The starting design is a 75-residue helical minibinder that rests its first and fourth helices against a nuclease A inhibitor family protein from Acidobacteriota.

Starting design: GPGFEDPEDLAEFFSILRAFLPLFESDEQFDRFRAAVERDPTADSIERLLRTLEPQLRLLTIRILRVYGVNIPDQ

Target: MRSDEQIVEDLERATAGLFIMSESDYPFQVIRWEGLNEITPQFLREVTGQNDDAPVTVQSVAGFFGNRMAVQKLTGERDRVELKGYEALLRILNDNLDDLKVYRIGEINIPVFILGRSKTGNWLGLSTRVVET

The two are predicted to dock like this:
């Protein structure tokens, strides 16, 4: 297992120039959260400035990326490069983080967190955003 | 249509598909699927093998196959 610093560096490198595709494309930001015993819906609403009743949904990383790729028209060489980018990213996440989940907060303009626990018990991963109507 | 003609494309396809291993019923299902496709990488063989996958995984796999020039009719 790599250190938290090495995981963060790997995530930064893997996400440079990579976007999540939706009605508007968004880049990824690397997240490192310390001192949390768990990730709760209320904590996620607070960090995103959402209402106390904003829906929070949870899914697997493979499901999140798989669903997005299944609805895209993928053709040509640029799509191969993008697929390899997602492969590298998923490998880093799956190889280094436990309890890996994707959290979606709210509706329409949706903050998304991809988070898991490192060996030290800290929460590492990514934030991004998807637009869905 | 043809299946995989370039062994490098086939290897890359499975490297990418392995990133979605949690969507398979088991590691054994993935390994059997890969072995069967490697043994007979024709579009007809792949189309039959896709029917063993859950619908979501099947659709995802079809999308990735198209990136590699392997066109499978909707099932």
């Amino acid at each position: 297992m790599r250190s938290d610093e090495q995981i963060v560096e790997d995530l930064e490198r893997a996400t440079a120039g990579l976007f999540i595709m939706s009605e508007s494309d968004y880049p990824f930001q690397v997240i490192r959260w310390e001192g949390l015993n768990e990730i709760t819906p209320q904590f996620l609403r607070e960090v995103t400035g959402q209402n106390d009743d904003a829906p929070v949904t949870v899914q697997s990383v493979a499901g999140f990326f798989g669903n997005r790729m299944a609805v895209q028209k993928l053709t040509g060489e640029r799509d191969r490069v993008e697929l390899k980018g997602y492969e590298a990213l998923l490998r880093i996440l799956n190889d280094n983080l436990d309890d890996l989940k994707v959290y979606r907060i709210g509706e329409i303009n949706i903050p998304v967190f991809i988070l898991g626990r490192s060996k030290t018990g800290n929460w590492l991963g990514l934030s991004t955003r998807v637009v869905e109507t | 249509g043809p299946g995989f003609e370039d062994p490098e494309d086939l290897a890359e396809f499975f490297s990418i598909l392995r990133a979605f291993l949690p969507l398979f019923e088991s590691d054994e299902q993935f390994d059997r699927f890969r072995a069967a496709v490697e043994r007979d990488p024709t579009a007809d063989s792949i189309e039959r093998l896709l029917r063993t996958l859950e619908p979501q995984l099947r659709l995802l796999t079809i999308r990735i196959l198209r990136v590699y020039g392997v066109n499978i009719p909707d099932q």

On helix 1, binder F20 lies against target A62, F65, G66, M69 and L90, while binder D9 and E12 form salt bridges with target R80 and K84. On helix 4, binder L60 and I64 meet target M69, and binder V67 nestles among target L74, D79, R80 and L83.

All structures and effects on binding described here come from computation, not experiment. Each variant is built on, and compared with, the best design so far, called the template.

## Variant 1: S15Y

S15Y is predicted to be deleterious. The helix 1 serine hydrogen-bonds to target E87. Tyrosine instead lies against target E87 and R91 and bonds to the arginine, an exchange that apparently does not repay the original bond.

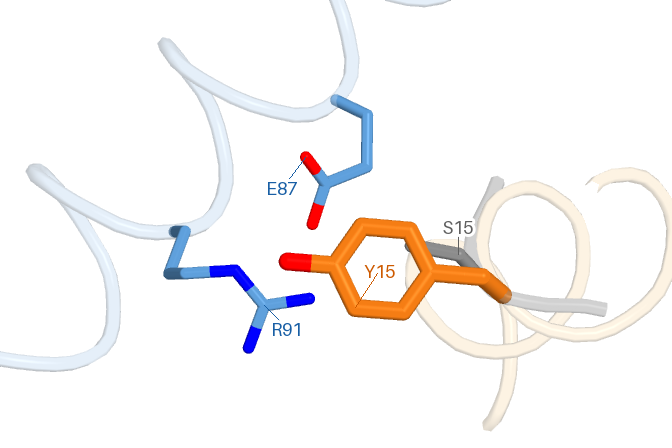
S15Y beside target E87 and R91, with the old side chain gray, the new one orange and target residues blue. Only one of the repeated predictions is pictured each time, with dashes for its possible hydrogen bonds; only those that persist from model to model count as bonds in the text.

## Variant 2: A19V

A19V improves predicted binding. Valine keeps the helix 1 alanine's contacts with target E87 and L90 and also reaches target R91, which gains a backbone hydrogen bond with binder S15. A little more nonpolar bulk probably fills spare room. This variant becomes the template.

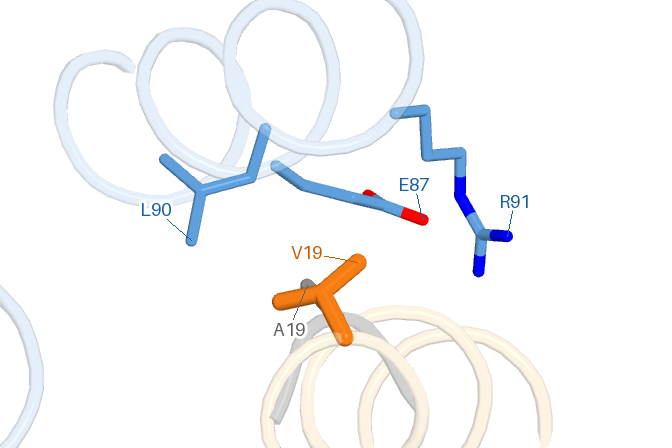
A19V with target E87, L90 and R91.

## Variant 3: L60S

L60S ranks far worse. The helix 4 leucine covers target G66 and M69, whereas serine offers only a hydrogen bond to the glycine's backbone. Glycine leaves a shallow spot on a helix, which likely needs a sizeable nonpolar partner here.

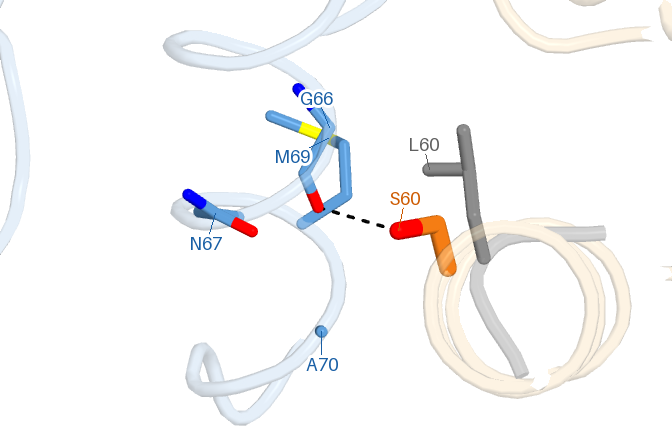
L60S with target G66, N67, M69 and A70.

## Variant 4: D9E+I16T

D9E+I16T is a poorer predicted binder. Glutamate keeps the charge but loses the salt bridge to target R80. Threonine still touches target L83 and E87 and adds a hydrogen bond to the latter. Elsewhere, binder E12 stops packing against target K84, and binder Q56 loses its bond to target N67. Either mutation could be responsible.

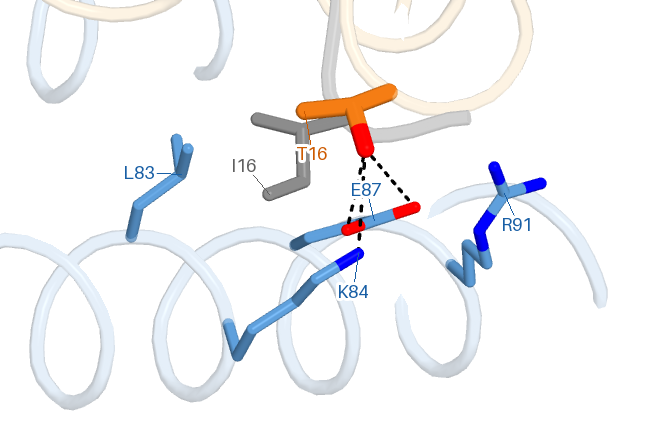
I16T with target L83, K84, E87 and R91.

## Variant 5: R63W

R63W leaves predicted binding unchanged. The helix 4 arginine touches target A70 and bonds to its backbone. Tryptophan spreads across target M69, A70, Q72, L74 and L83 and makes backbone bonds of its own, but binder L59 loses target A70. The broader footprint brings no net gain, and the template keeps arginine.

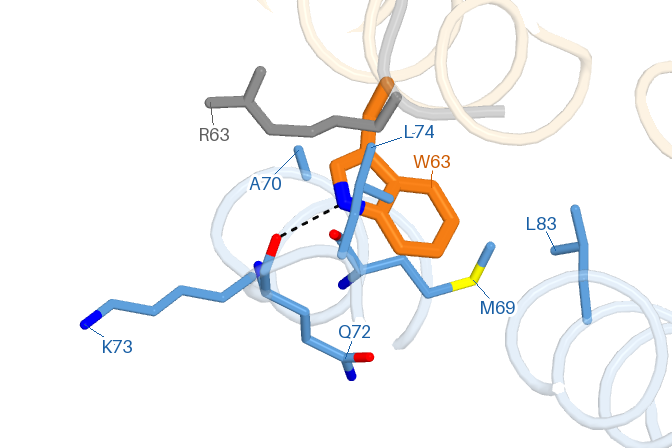
R63W with target M69, A70, Q72, L74 and L83.

## Variant 6: V67S+Y68D

V67S+Y68D is predicted to be strongly deleterious. The variant cannot be placed reliably on the target, so its contacts are unknown. In the template, the valine sits among target L74, D79, R80 and L83, and the tyrosine leans on target R80. Small polar replacements plausibly remove an anchor at the end of helix 4.

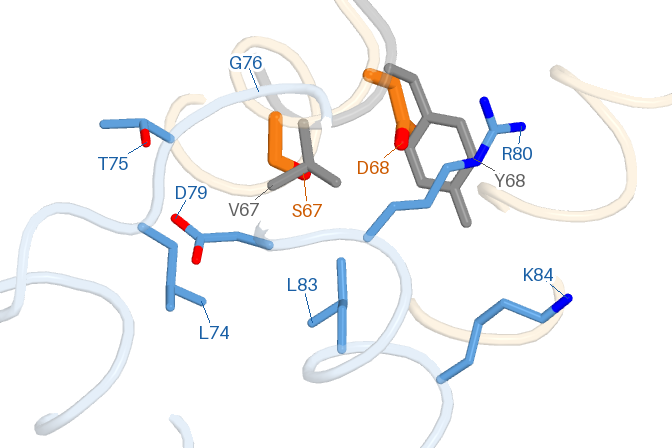
V67S+Y68D laid onto the template's pose, near target L74, D79, R80 and L83.

## Variant 7: E47A+R66H

E47A+R66H ranks level with the template and is not kept. Neither position, on helices 3 and 4 respectively, holds a steady target contact before or after. Binder E12 loses its packing against target K84 at no evident cost.

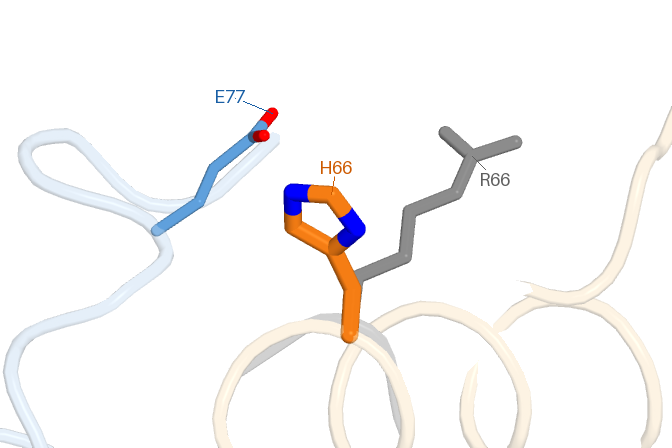
R66H near target E77.

## Variant 8: I64L

With I64L, predicted binding is reduced. Both isomers touch target M69 and L83, so the local contacts do not explain the result. Binder Q56 loses its hydrogen bond to target N67, which may mean that the different branching shifts helix 4.

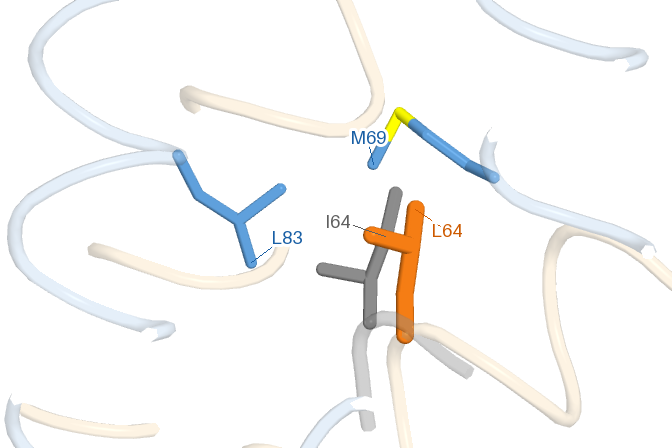
I64L with target M69 and L83.

## Variant 9: Y68F

Y68F is predicted to be neutral. Either ring rests against target R80, suggesting that the hydroxyl contributes little. Tyrosine stays in the template.

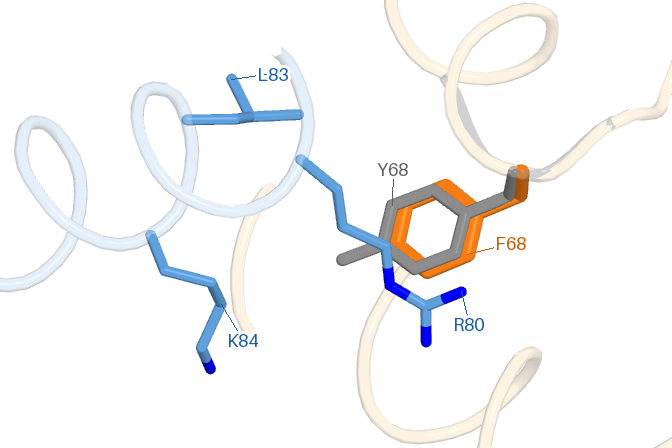
Y68F with target R80, L83 and K84.

## Variant 10: R18E+R66H

R18E+R66H is a better predicted binder. On helix 1, an arginine that only grazes target R91 becomes a glutamate that forms a salt bridge with it, replacing like charges with opposite ones. The histidine just brushes target L74. R18E is the likelier contributor, given the neutral result of E47A+R66H, but it is not tested alone. Both mutations enter the template.

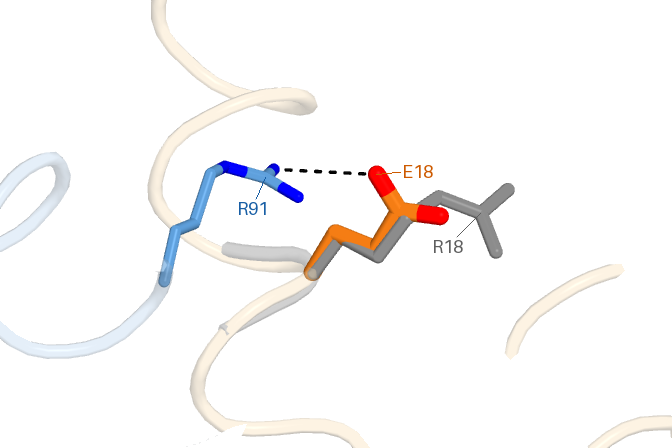
R18E with target R91.

## Variant 11: R63N

Predicted binding is unchanged by R63N, which is not adopted. In this template the arginine bonds to the backbone of target A70 and Q72, while asparagine bonds to that of target M69 and A70. Packing against target A70 passes to binder L60, which may compensate for the shorter side chain.

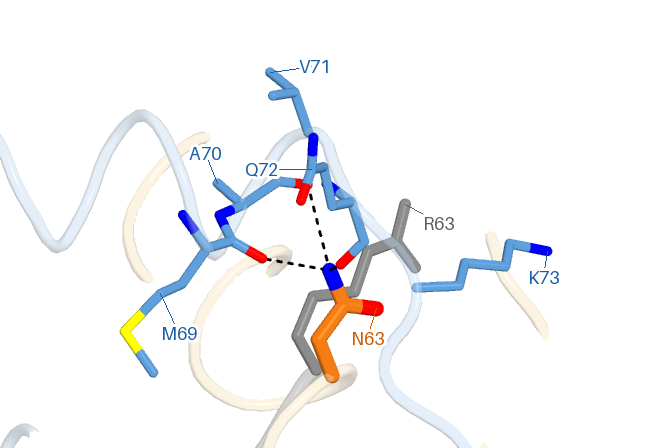
R63N with target M69, A70 and Q72.

## Variant 12: L10V+E47A

L10V+E47A ranks about the same, and the template stands. Neither the old nor the new side chains, on helices 1 and 3, engage the target steadily, which fits the lack of effect.

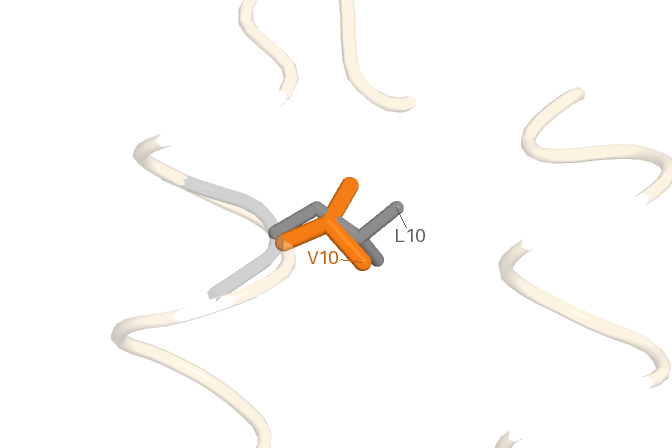
L10V, with no target residue close enough to draw.

## Variant 13: V19L+L59F

V19L+L59F ranks worse. Leucine adds target E87 to the valine's contacts with target L90 and R91, but phenylalanine largely loses touch with target A70. The binder's E18 salt bridge also disappears, as does the packing of binder F20 and I64 against target L90 and L83, respectively. Extra bulk at either site may displace its neighbours.

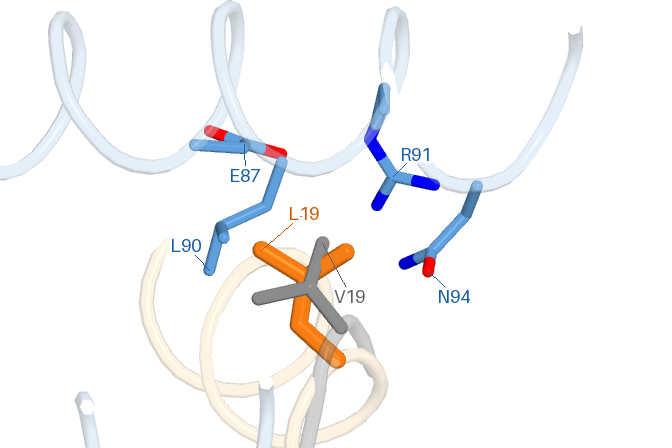
V19L with target E87, L90, R91 and N94.

## Variant 14: L59R

L59R is predicted to be neutral and is not carried forward. Leucine rests on target A70, which arginine only skims, while binder R63 gains packing against target Q72. Close contact from binder position 59 appears dispensable.

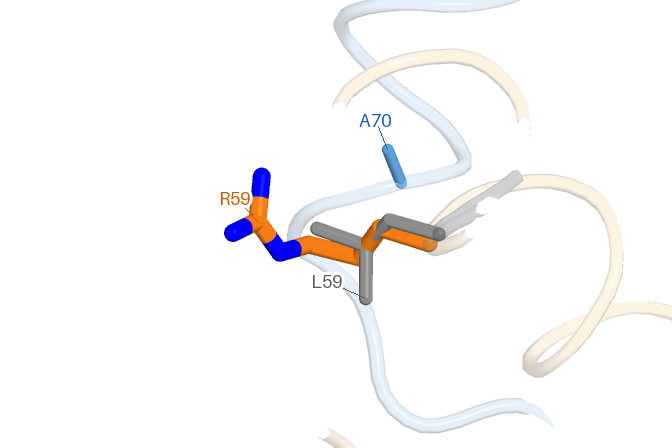
L59R with target A70.

## Variant 15: I16N+V19E

I16N+V19E is a far poorer predicted binder, and no dependable bound arrangement emerges. In the template, the isoleucine lies against target L83, K84 and E87, and the valine against target L90 and R91. The pair probably strips nonpolar cover from the target's leucines, and may also bring a negative charge close to target E87.

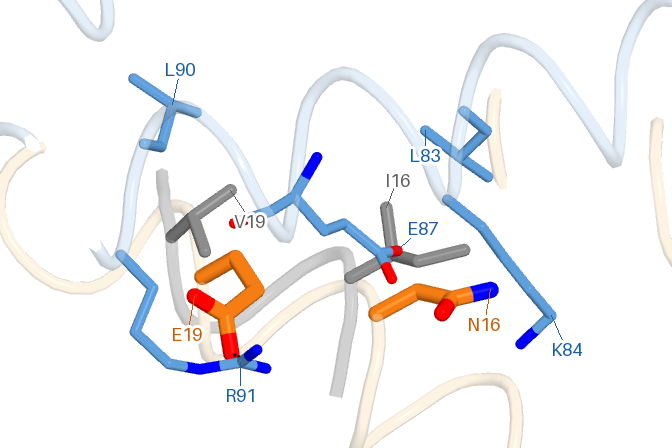
I16N+V19E with target L83, K84, E87, L90 and R91.

## Variant 16: D9Q+S15V

D9Q+S15V reduces predicted binding. Uncharged glutamine gives up the salt bridge to target R80. Valine retains the backbone bond with target R91 but has no hydroxyl for target E87. Binder V19 gains target E87, while binder F20 loses target L90. The missing polar links are a plausible cause, though their shares cannot be separated.

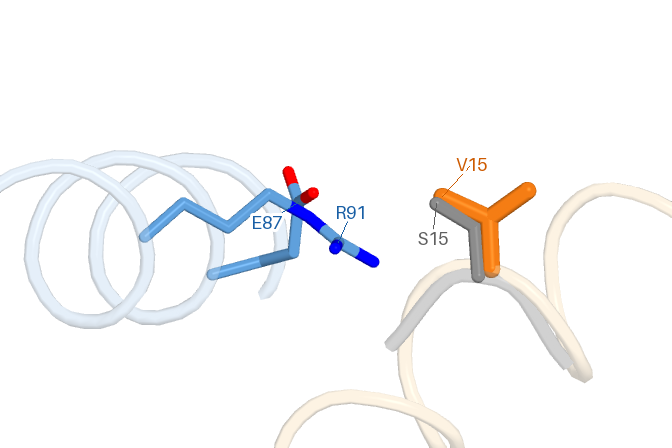
S15V with target E87 and R91.

## Variant 17: R63M+Y68V

R63M+Y68V ranks far worse, with no trustworthy placement on the target. The methionine side chain cannot reproduce arginine's bonds to the backbone of target A70 and Q72, and valine lacks the ring that meets target R80. The tolerated mutations at these positions preserve backbone bonding or the ring, so either loss may matter.

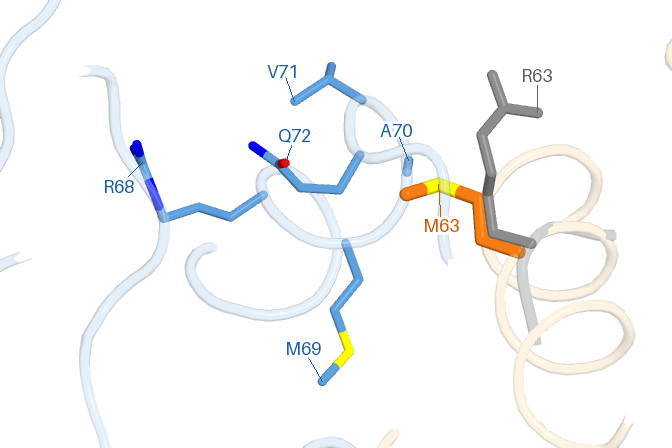
R63M laid onto the template's pose, near target M69, A70 and Q72.

## Variant 18: F14W+E18S

F14W+E18S makes no appreciable difference to predicted binding and is not kept. Binder position 14 has no steady target contact with either ring. Serine replaces the salt bridge to target R91 with a hydrogen bond, suggesting that a compatible polar partner suffices without a negative charge.

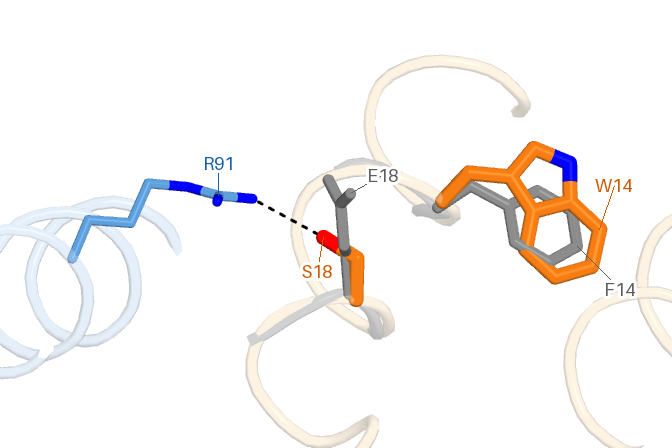
F14W+E18S with target R91.

## Variant 19: F20H+P22I

Predicted binding is greatly reduced by F20H+P22I. Histidine keeps target F65 and M69 and bonds to the backbone of target A62, but loses the phenylalanine's packing against target A62, G66 and L90. Isoleucine scarcely reaches target A62, where the proline rests, and binder I64 loses target L83. A polar ring in this nonpolar patch is a likely cause, although the proline's removal may contribute.

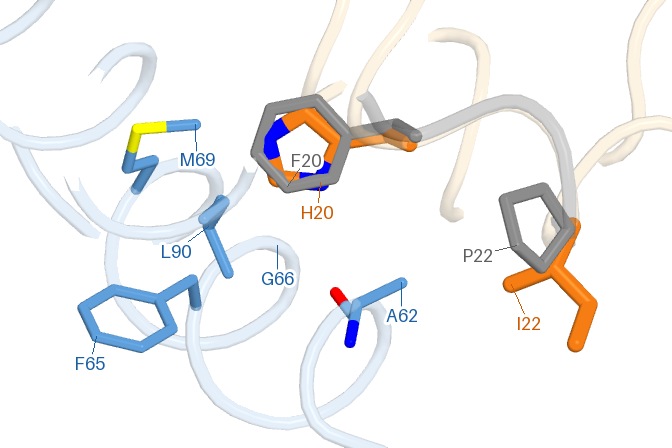
F20H+P22I with target A62, F65, G66, M69 and L90.

## The final design

The best design is variant 10, which carries A19V+R18E+R66H. It ranks far better than the starting design, and its interface is predicted with confidence.

Final design: GPGFEDPEDLAEFFSILEVFLPLFESDEQFDRFRAAVERDPTADSIERLLRTLEPQLRLLTIRILHVYGVNIPDQ

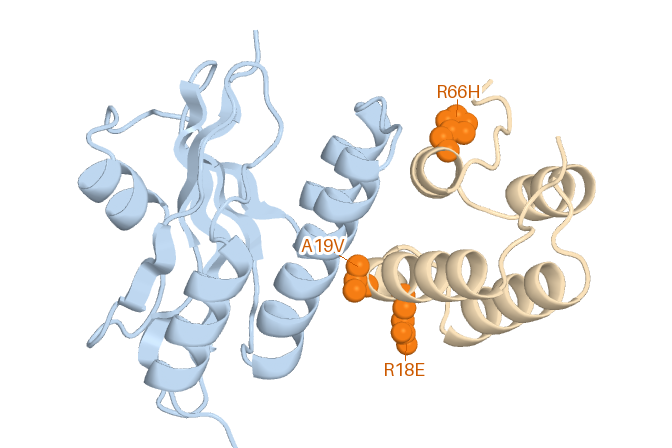
The final complex, with the target pale blue, the binder pale orange and the side chains of A19V+R18E+R66H as orange spheres.

## What the target wants

The predictions favor a nonpolar core over target G66, M69, L83 and L90, supplied by binder I16, V19 and F20 on helix 1 and L60, I64 and V67 on helix 4. Shape appears to matter too: valine ranks above alanine at binder position 19, and isoleucine above leucine at 64. At 68, either tyrosine or phenylalanine provides a ring for target R80.

Around this core, the favored binder has aspartate at 9 for target R80, serine at 15 for target E87, and glutamate or serine rather than arginine at 18 for target R91. Binder position 63 accepts varied side chains that hydrogen-bond to the target backbone, while 10, 14, 47, 59 and 66 appear more permissive.

Above all, the predictions argue against making the core residues smaller and more polar. They also disfavor added bulk that costs existing polar links, since a new contact or hydrogen bond does not by itself improve predicted binding.